Interviewer: The target is an SRPBCC family protein from Bacteroidota.

Target sequence: MTIIESKVSINKPVNEVFDFLSDLNNHQQLMPENIYNWSSTKDEAKFTIQNMAKLALKVSSITKNKEIIVKPSEEAPFELELKWTVTEDGEGKTEATYTISADLNMMMKMIVSGPLQKLVDHEANALKTILSTK

Starting minibinder: SKLERAKELVREIEEVIGRGPISREIRREAEKLFAELFRVLTSMDVTPGDEEAQELFEKFLRYVEQVLGPDADAFLIYLALQ

In silico complex, binder last:
Amino acid sequence: MTIIESKVSINKPVNEVFDFLSDLNNHQQLMPENIYNWSSTKDEAKFTIQNMAKLALKVSSITKNKEIIVKPSEEAPFELELKWTVTEDGEGKTEATYTISADLNMMMKMIVSGPLQKLVDHEANALKTILSTK
Amino acid sequence: SKLERAKELVREIEEVIGRGPISREIRREAEKLFAELFRVLTSMDVTPGDEEAQELFEKFLRYVEQVLGPDADAFLIYLALQ
Repeated sequence: MTIIESKVSINKPVNEVFDFLSDLNNHQQLMPENIYNWSSTKDEAKFTIQNMAKLALKVSSITKNKEIIVKPSEEAPFELELKWTVTEDGEGKTEATYTISADLNMMMKMIVSGPLQKLVDHEANALKTILSTK
Repeated sequence: SKLERAKELVREIEEVIGRGPISREIRREAEKLFAELFRVLTSMDVTPGDEEAQELFEKFLRYVEQVLGPDADAFLIYLALQ
């Protein structure tokens, strides 16, 4: 199982960060510029990566003020899980962790781990930017 | 063999990208070959230390970057999701 992860510290209470992340409509703002044809509901998202890959995602589970787990809503070539975890990081602060878990063979891991790491770093940093004050 | 097929695909990629500056048509042709090479490479039973396979893997990544530039990462993710 390949694990790709990024963490950020946000000057907002856990419930605020969780509420933002628990609504997939808010996730468009976290995406890099090469994401197109975005459509979403609170618990679903569909989009196209670089006019090439269409993805459909659905919330699989939510633990209030702790985690949101998202999975492909259509058949995928390997097991894939996208998870946000939020934990209290001092008074009025949150540590947010974005984790992609994918069941990749060795060669596929070598090819896509770099690209996936850049993606999770982008989304985590975007979250921090958006939620850091005004 | 899968190794021989991969070598053949690398030679075809080199021929396509060697025709000149990366045009829309050269990119489109190369993308088809990249997709096929990705499938061959990711289906191989490769032991660590197989230098010949490692060379082909490194060439694949280098040529994808050369042809696709800023789009390379998204393309590799796309291939993995197919």

Designer: The structures and binding effects here, however plausible, are predictions rather than measurements.

Interviewer: Binder L41, in helix 2, only grazes target M107. Does L41R weaken or strengthen the grip?

Designer: It weakens the predicted grip sharply, so the start remains the parent. Arginine lies against target M107, but probably pays for bringing a charge into greasy surroundings.

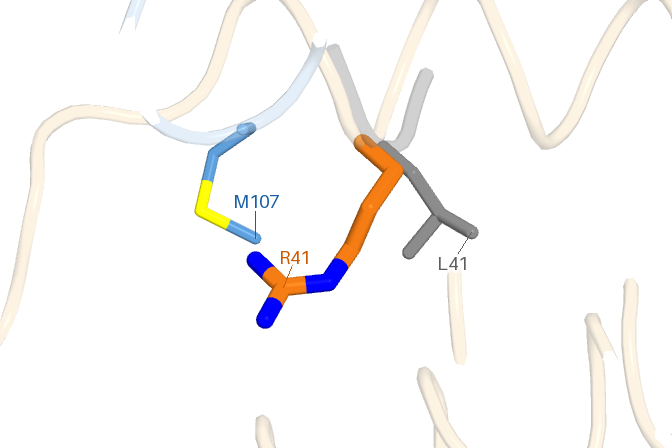
L41R beside target M107, with the old side chain gray, the new one orange and the target residue blue. Throughout, dashed lines are the polar contacts of just the one model drawn; the text follows the consensus of the predictions, so the two can differ.

Interviewer: Binder A72, in helix 4, has no lasting target contact. Tell me whether A72Y affects binding.

Designer: It doesn't appear to in the model. Tyrosine finds no steady partner either, so its ring seems to add nothing.

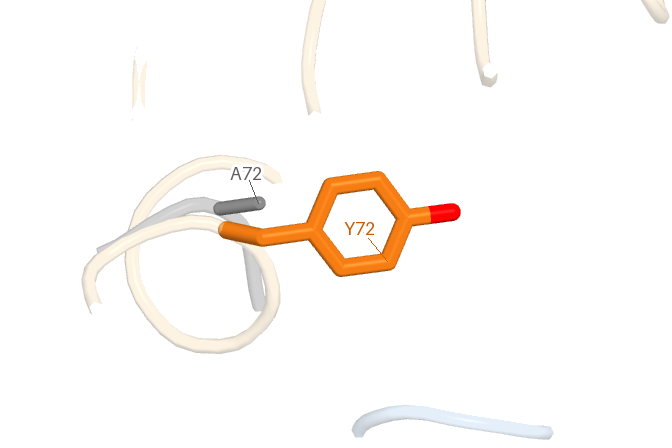
A72Y, with no target residue near enough to draw.

Interviewer: Binder V46, in a loop, rests on target M107. Is it correct that V46L outperforms the parent?

Designer: No, predicted performance is on par. Leucine keeps that contact, suggesting either aliphatic side chain suffices.

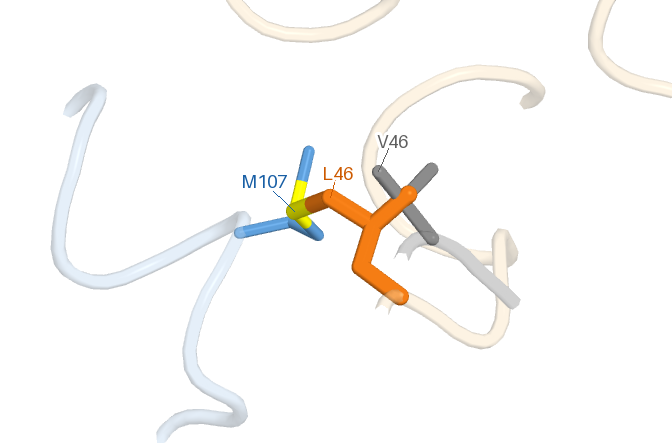
V46L beside target M107.

Interviewer: Binder F75, in helix 4, leans on target M52. Does F75L favour binding or disfavour it?

Designer: Neither, by prediction. Leucine still meets that methionine, so the aromatic ring looks dispensable.

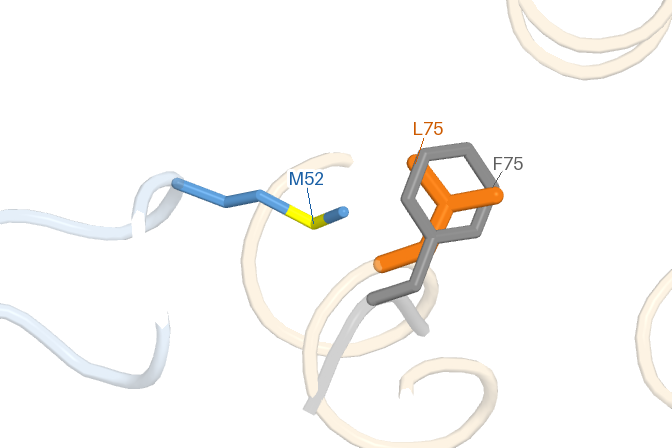
F75L beside target M52.

Interviewer: Binder T42, in helix 2, makes a backbone hydrogen bond to target N105 and touches M108. Binder Y78, in helix 4, covers target M52 and A53. Can I order T42W+Y78W without losing binding?

Designer: No, predicted binding drops steeply. Both tryptophans keep the same neighbours, but the hydrogen bond disappears. Their bulk may disturb the fit, though neither substitution can be blamed alone.

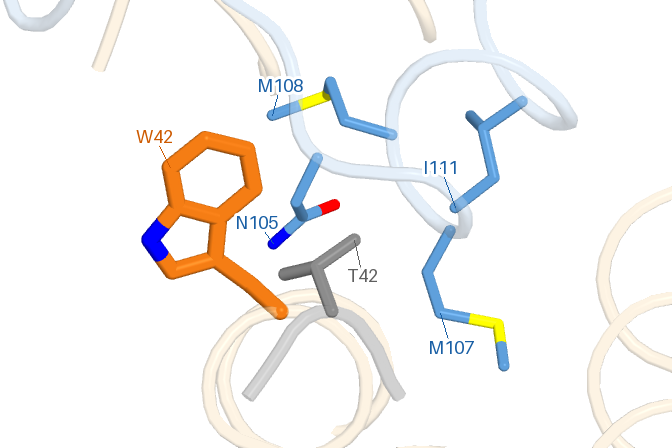
T42W with target N105, M107, M108 and I111.

Interviewer: Binder D73, in helix 4, touches target P115 and forms a salt bridge with K118. What consequence does D73L have?

Designer: Predicted binding becomes far weaker, and the mutant cannot be placed reliably on the target. Leucine cannot pair with lysine's positive charge, so losing the salt bridge is a likely cause.

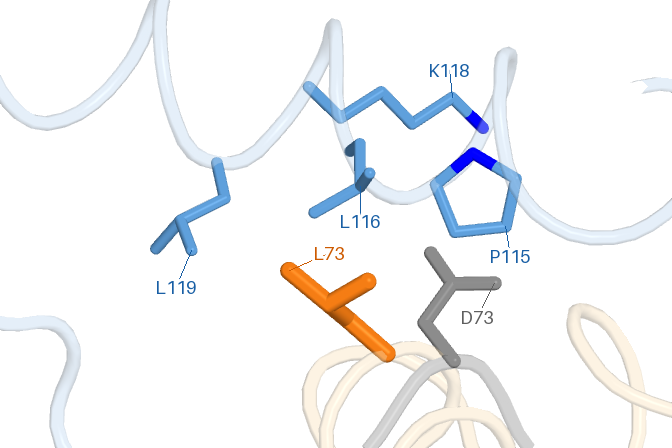
D73L with target P115, L116, K118 and L119.

Interviewer: Back at binder L41, which brushes target M107, does L41V loosen or tighten the grip?

Designer: Neither; the modelled grip is essentially unchanged. Valine lightly touches target M107 and I111. Unlike arginine, it keeps this spot nonpolar, which may explain the tolerance.

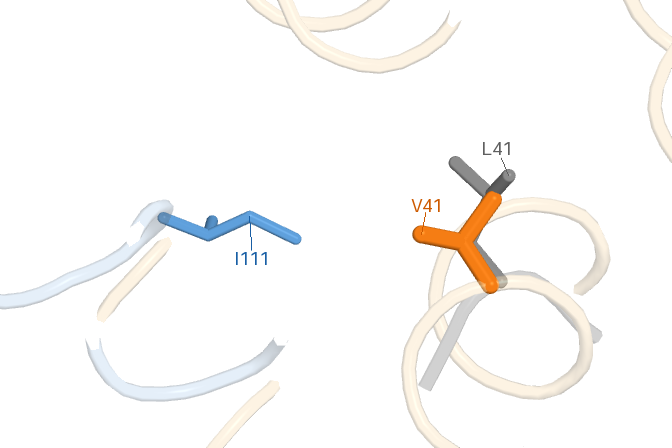
L41V beside target I111.

Interviewer: Binder F57, in helix 3, presses against target M107, M110 and I111. Tell me whether F57A affects binding.

Designer: It seems to: predicted binding improves, and this mutant becomes the parent. Alanine only skims target M107, but binder L41 now settles against target M107 and I111, and binder P48 reaches target M106. Binder D71 loses its hydrogen bond to target Q50. Removing the ring may let neighbouring side chains seat better on the target's methionine-rich helix.

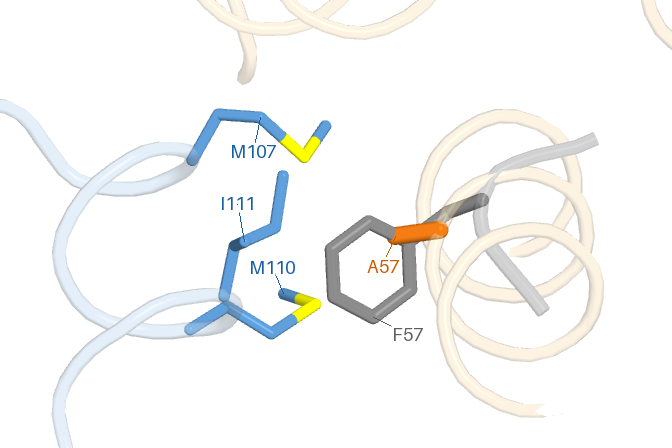
F57A with target M107, M110 and I111.

Interviewer: Binder A80, in helix 4, makes glancing contact with target P77, F78, M108 and V112. Is it fair to say A80W outperforms the parent?

Designer: No, they are computed to be level. Tryptophan reaches target F78, L80, A102, L104, V112 and L116. Binder Q54 meets target M106, and binder D71 regains its hydrogen bond. However, binder F38 leaves target M108 and binder L41 leaves target I111, perhaps cancelling the gains.

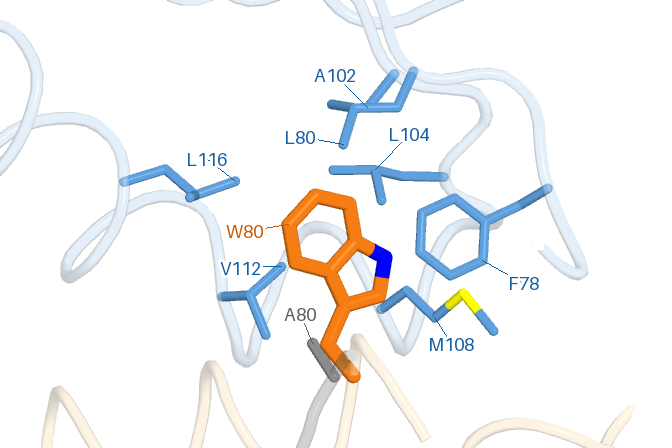
A80W among target F78, L80, A102, L104, M108, V112 and L116.

Interviewer: At that same lightly engaged alanine, does A80L favour binding or disfavour it?

Designer: Neither, the prediction suggests. Leucine nestles against target F78, L104, M108 and V112, while binder F38 again loses target M108. Filling this hydrophobic space appears to be a trade.

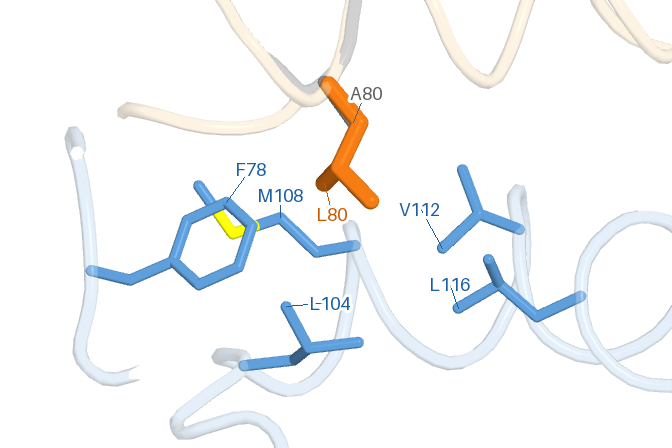
A80L among target F78, L104, M108, V112 and L116.

Interviewer: Binder Q54, in helix 3, touches target M110, and binder Y78 lies over target M52 and A53. Can I order Q54I+Y78S without losing binding?

Designer: Yes, binding is expected to improve, and both substitutions join F57A in the parent. Isoleucine stays on target M110, while serine touches M52 and hydrogen-bonds to the I49 backbone. Binder A57 settles onto target M107, and target N34 gains a hydrogen bond from binder D71 and contact with binder A74. A smaller residue may let helix 4 sit closer, and isoleucine may suit methionine better, but their contributions aren't separated.

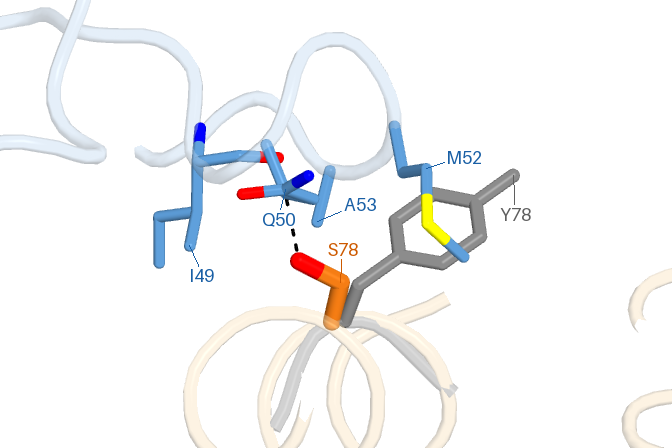
Y78S with target I49, Q50, M52 and A53.

Interviewer: Binder D71, in helix 4, now hydrogen-bonds to target N34 and rests against Q50. What consequence does D71L have?

Designer: None for predicted binding. Leucine just brushes both residues, so the hydrogen bond seems to bring little net benefit.

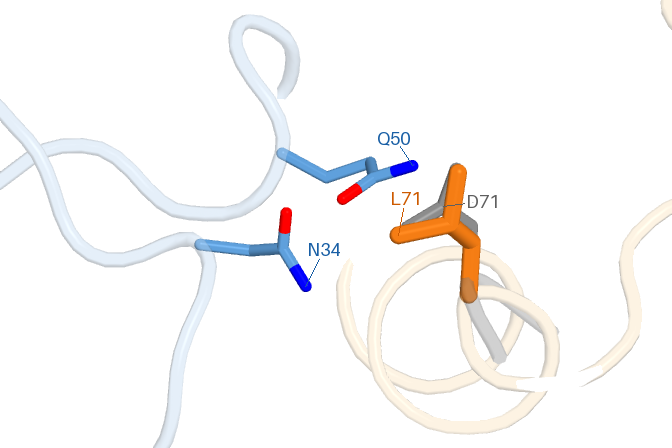
D71L beside target N34 and Q50.

Interviewer: Binder D71 has those same partners, and binder A80 now sits on target M108. Does D71V+A80L weaken or strengthen the grip?

Designer: Neither; the computed grip holds. Valine keeps only target Q50, and leucine contacts target F78, L104, M108 and V112. Binder F38 again gives up target M108, consistent with the earlier trade.

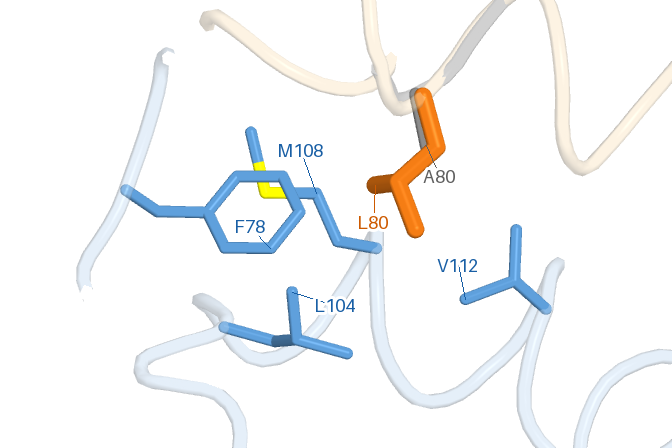
A80L with target F78, L104, M108 and V112.

Interviewer: Binder A74, in helix 4, touches target N34 and Q50, while binder S78 bonds to target I49's backbone and meets M52. Tell me whether A74S+S78Q affects binding.

Designer: Not appreciably, in the prediction. Serine hydrogen-bonds to target N34 and Q50; glutamine bonds to the backbone of target N51 and M52 and touches Q50 and A53. Binder I77 gains target I49, but binder D71 leaves target Q50, and binder F75 and L79 leave target M52. Lost packing and the cost of stripping water from polar groups may offset the new bonds.

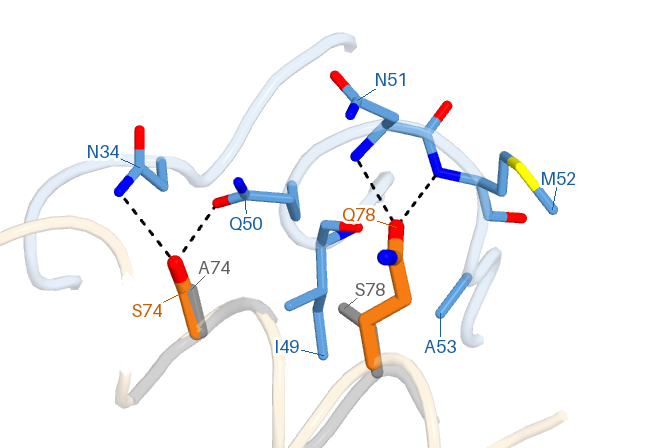
A74S+S78Q with target N34, I49, Q50, N51, M52 and A53.

Interviewer: Staying with binder S78 and its bond to target I49, is it correct that S78A outperforms the parent?

Designer: No, modelled performance is about equal. Alanine fits against target I49 and M52 without the hydrogen bond, suggesting the hydroxyl is optional.

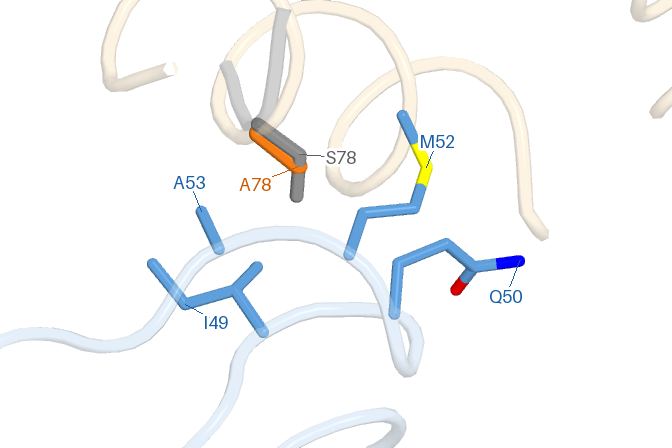
S78A with target I49, Q50, M52 and A53.

Interviewer: Binder I54 rests on target M110. Does I54V favour binding or disfavour it?

Designer: Neither, as modelled. Valine maintains the contact, so the shorter branched side chain seems sufficient.

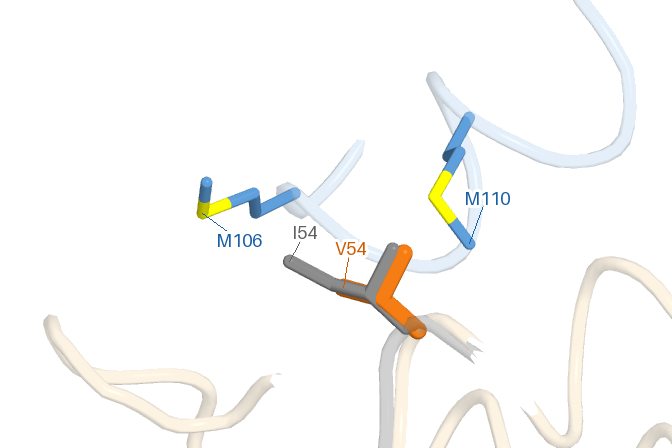
I54V beside target M106 and M110.

Interviewer: Binder F38, in helix 2, contacts target M108 and I111, while the binder's terminal Q82 grazes target M52 and P77. Can I order F38W+Q82I without losing binding?

Designer: Yes, predicted binding holds steady. Tryptophan adds target V112, and isoleucine lies on target M52 and A53. Binder A57 gains target I111, binder L81 gains target A53, and binder A80 swaps target M108 for F78. The contacts don't explain why this brings no improvement.

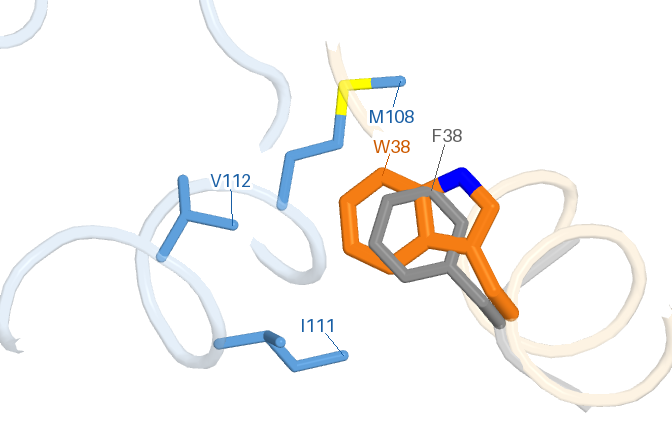
F38W with target M108, I111 and V112.

Interviewer: Which design comes out best overall?

Designer: The parent carrying Q54I+F57A+Y78S. It is predicted to bind far better than the start, with a confidently modelled interface.

Its sequence: SKLERAKELVREIEEVIGRGPISREIRREAEKLFAELFRVLTSMDVTPGDEEAIELAEKFLRYVEQVLGPDADAFLISLALQ

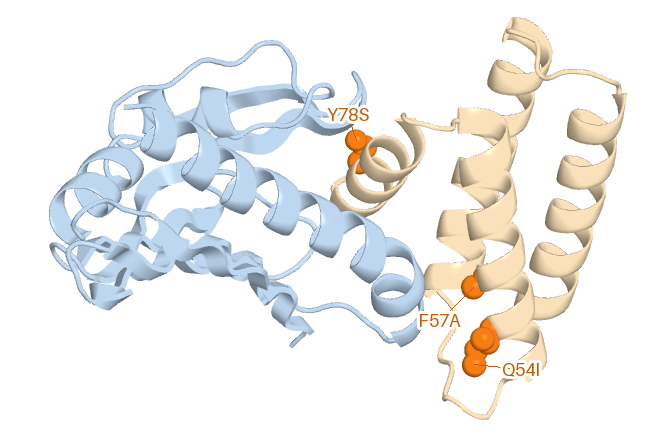
The whole final complex, with the target pale blue, the binder pale orange and side chains that differ from the start as orange spheres.

Interviewer: What does this target want from a binder?

Designer: The predictions favour a nonpolar surface against target M106, M107, M108, M110 and I111, supplied by binder positions including F38, L41, V46, P48, F60 and L61. Within that surface, they prefer alanine to phenylalanine at 57 and accept isoleucine or valine at 54.

Along binder helix 4, they favour keeping aspartate at 73 opposite target K118. Hydrophobic binder residues 76 and 77 cover the patch at target P115 and L116, while binder 75 and 79 meet target M52. Serine or alanine serves at binder 78, as does glutamine alongside A74S.

They argue against arginine at binder 41, leucine at 73, and tryptophans together at 42 and 78. Extra bulk at 80 and extra hydrogen bonds around 74 and 78 bring no predicted gain. Overall, the predictions favour keeping the salt bridge and choosing side chains that leave their neighbours room to pack.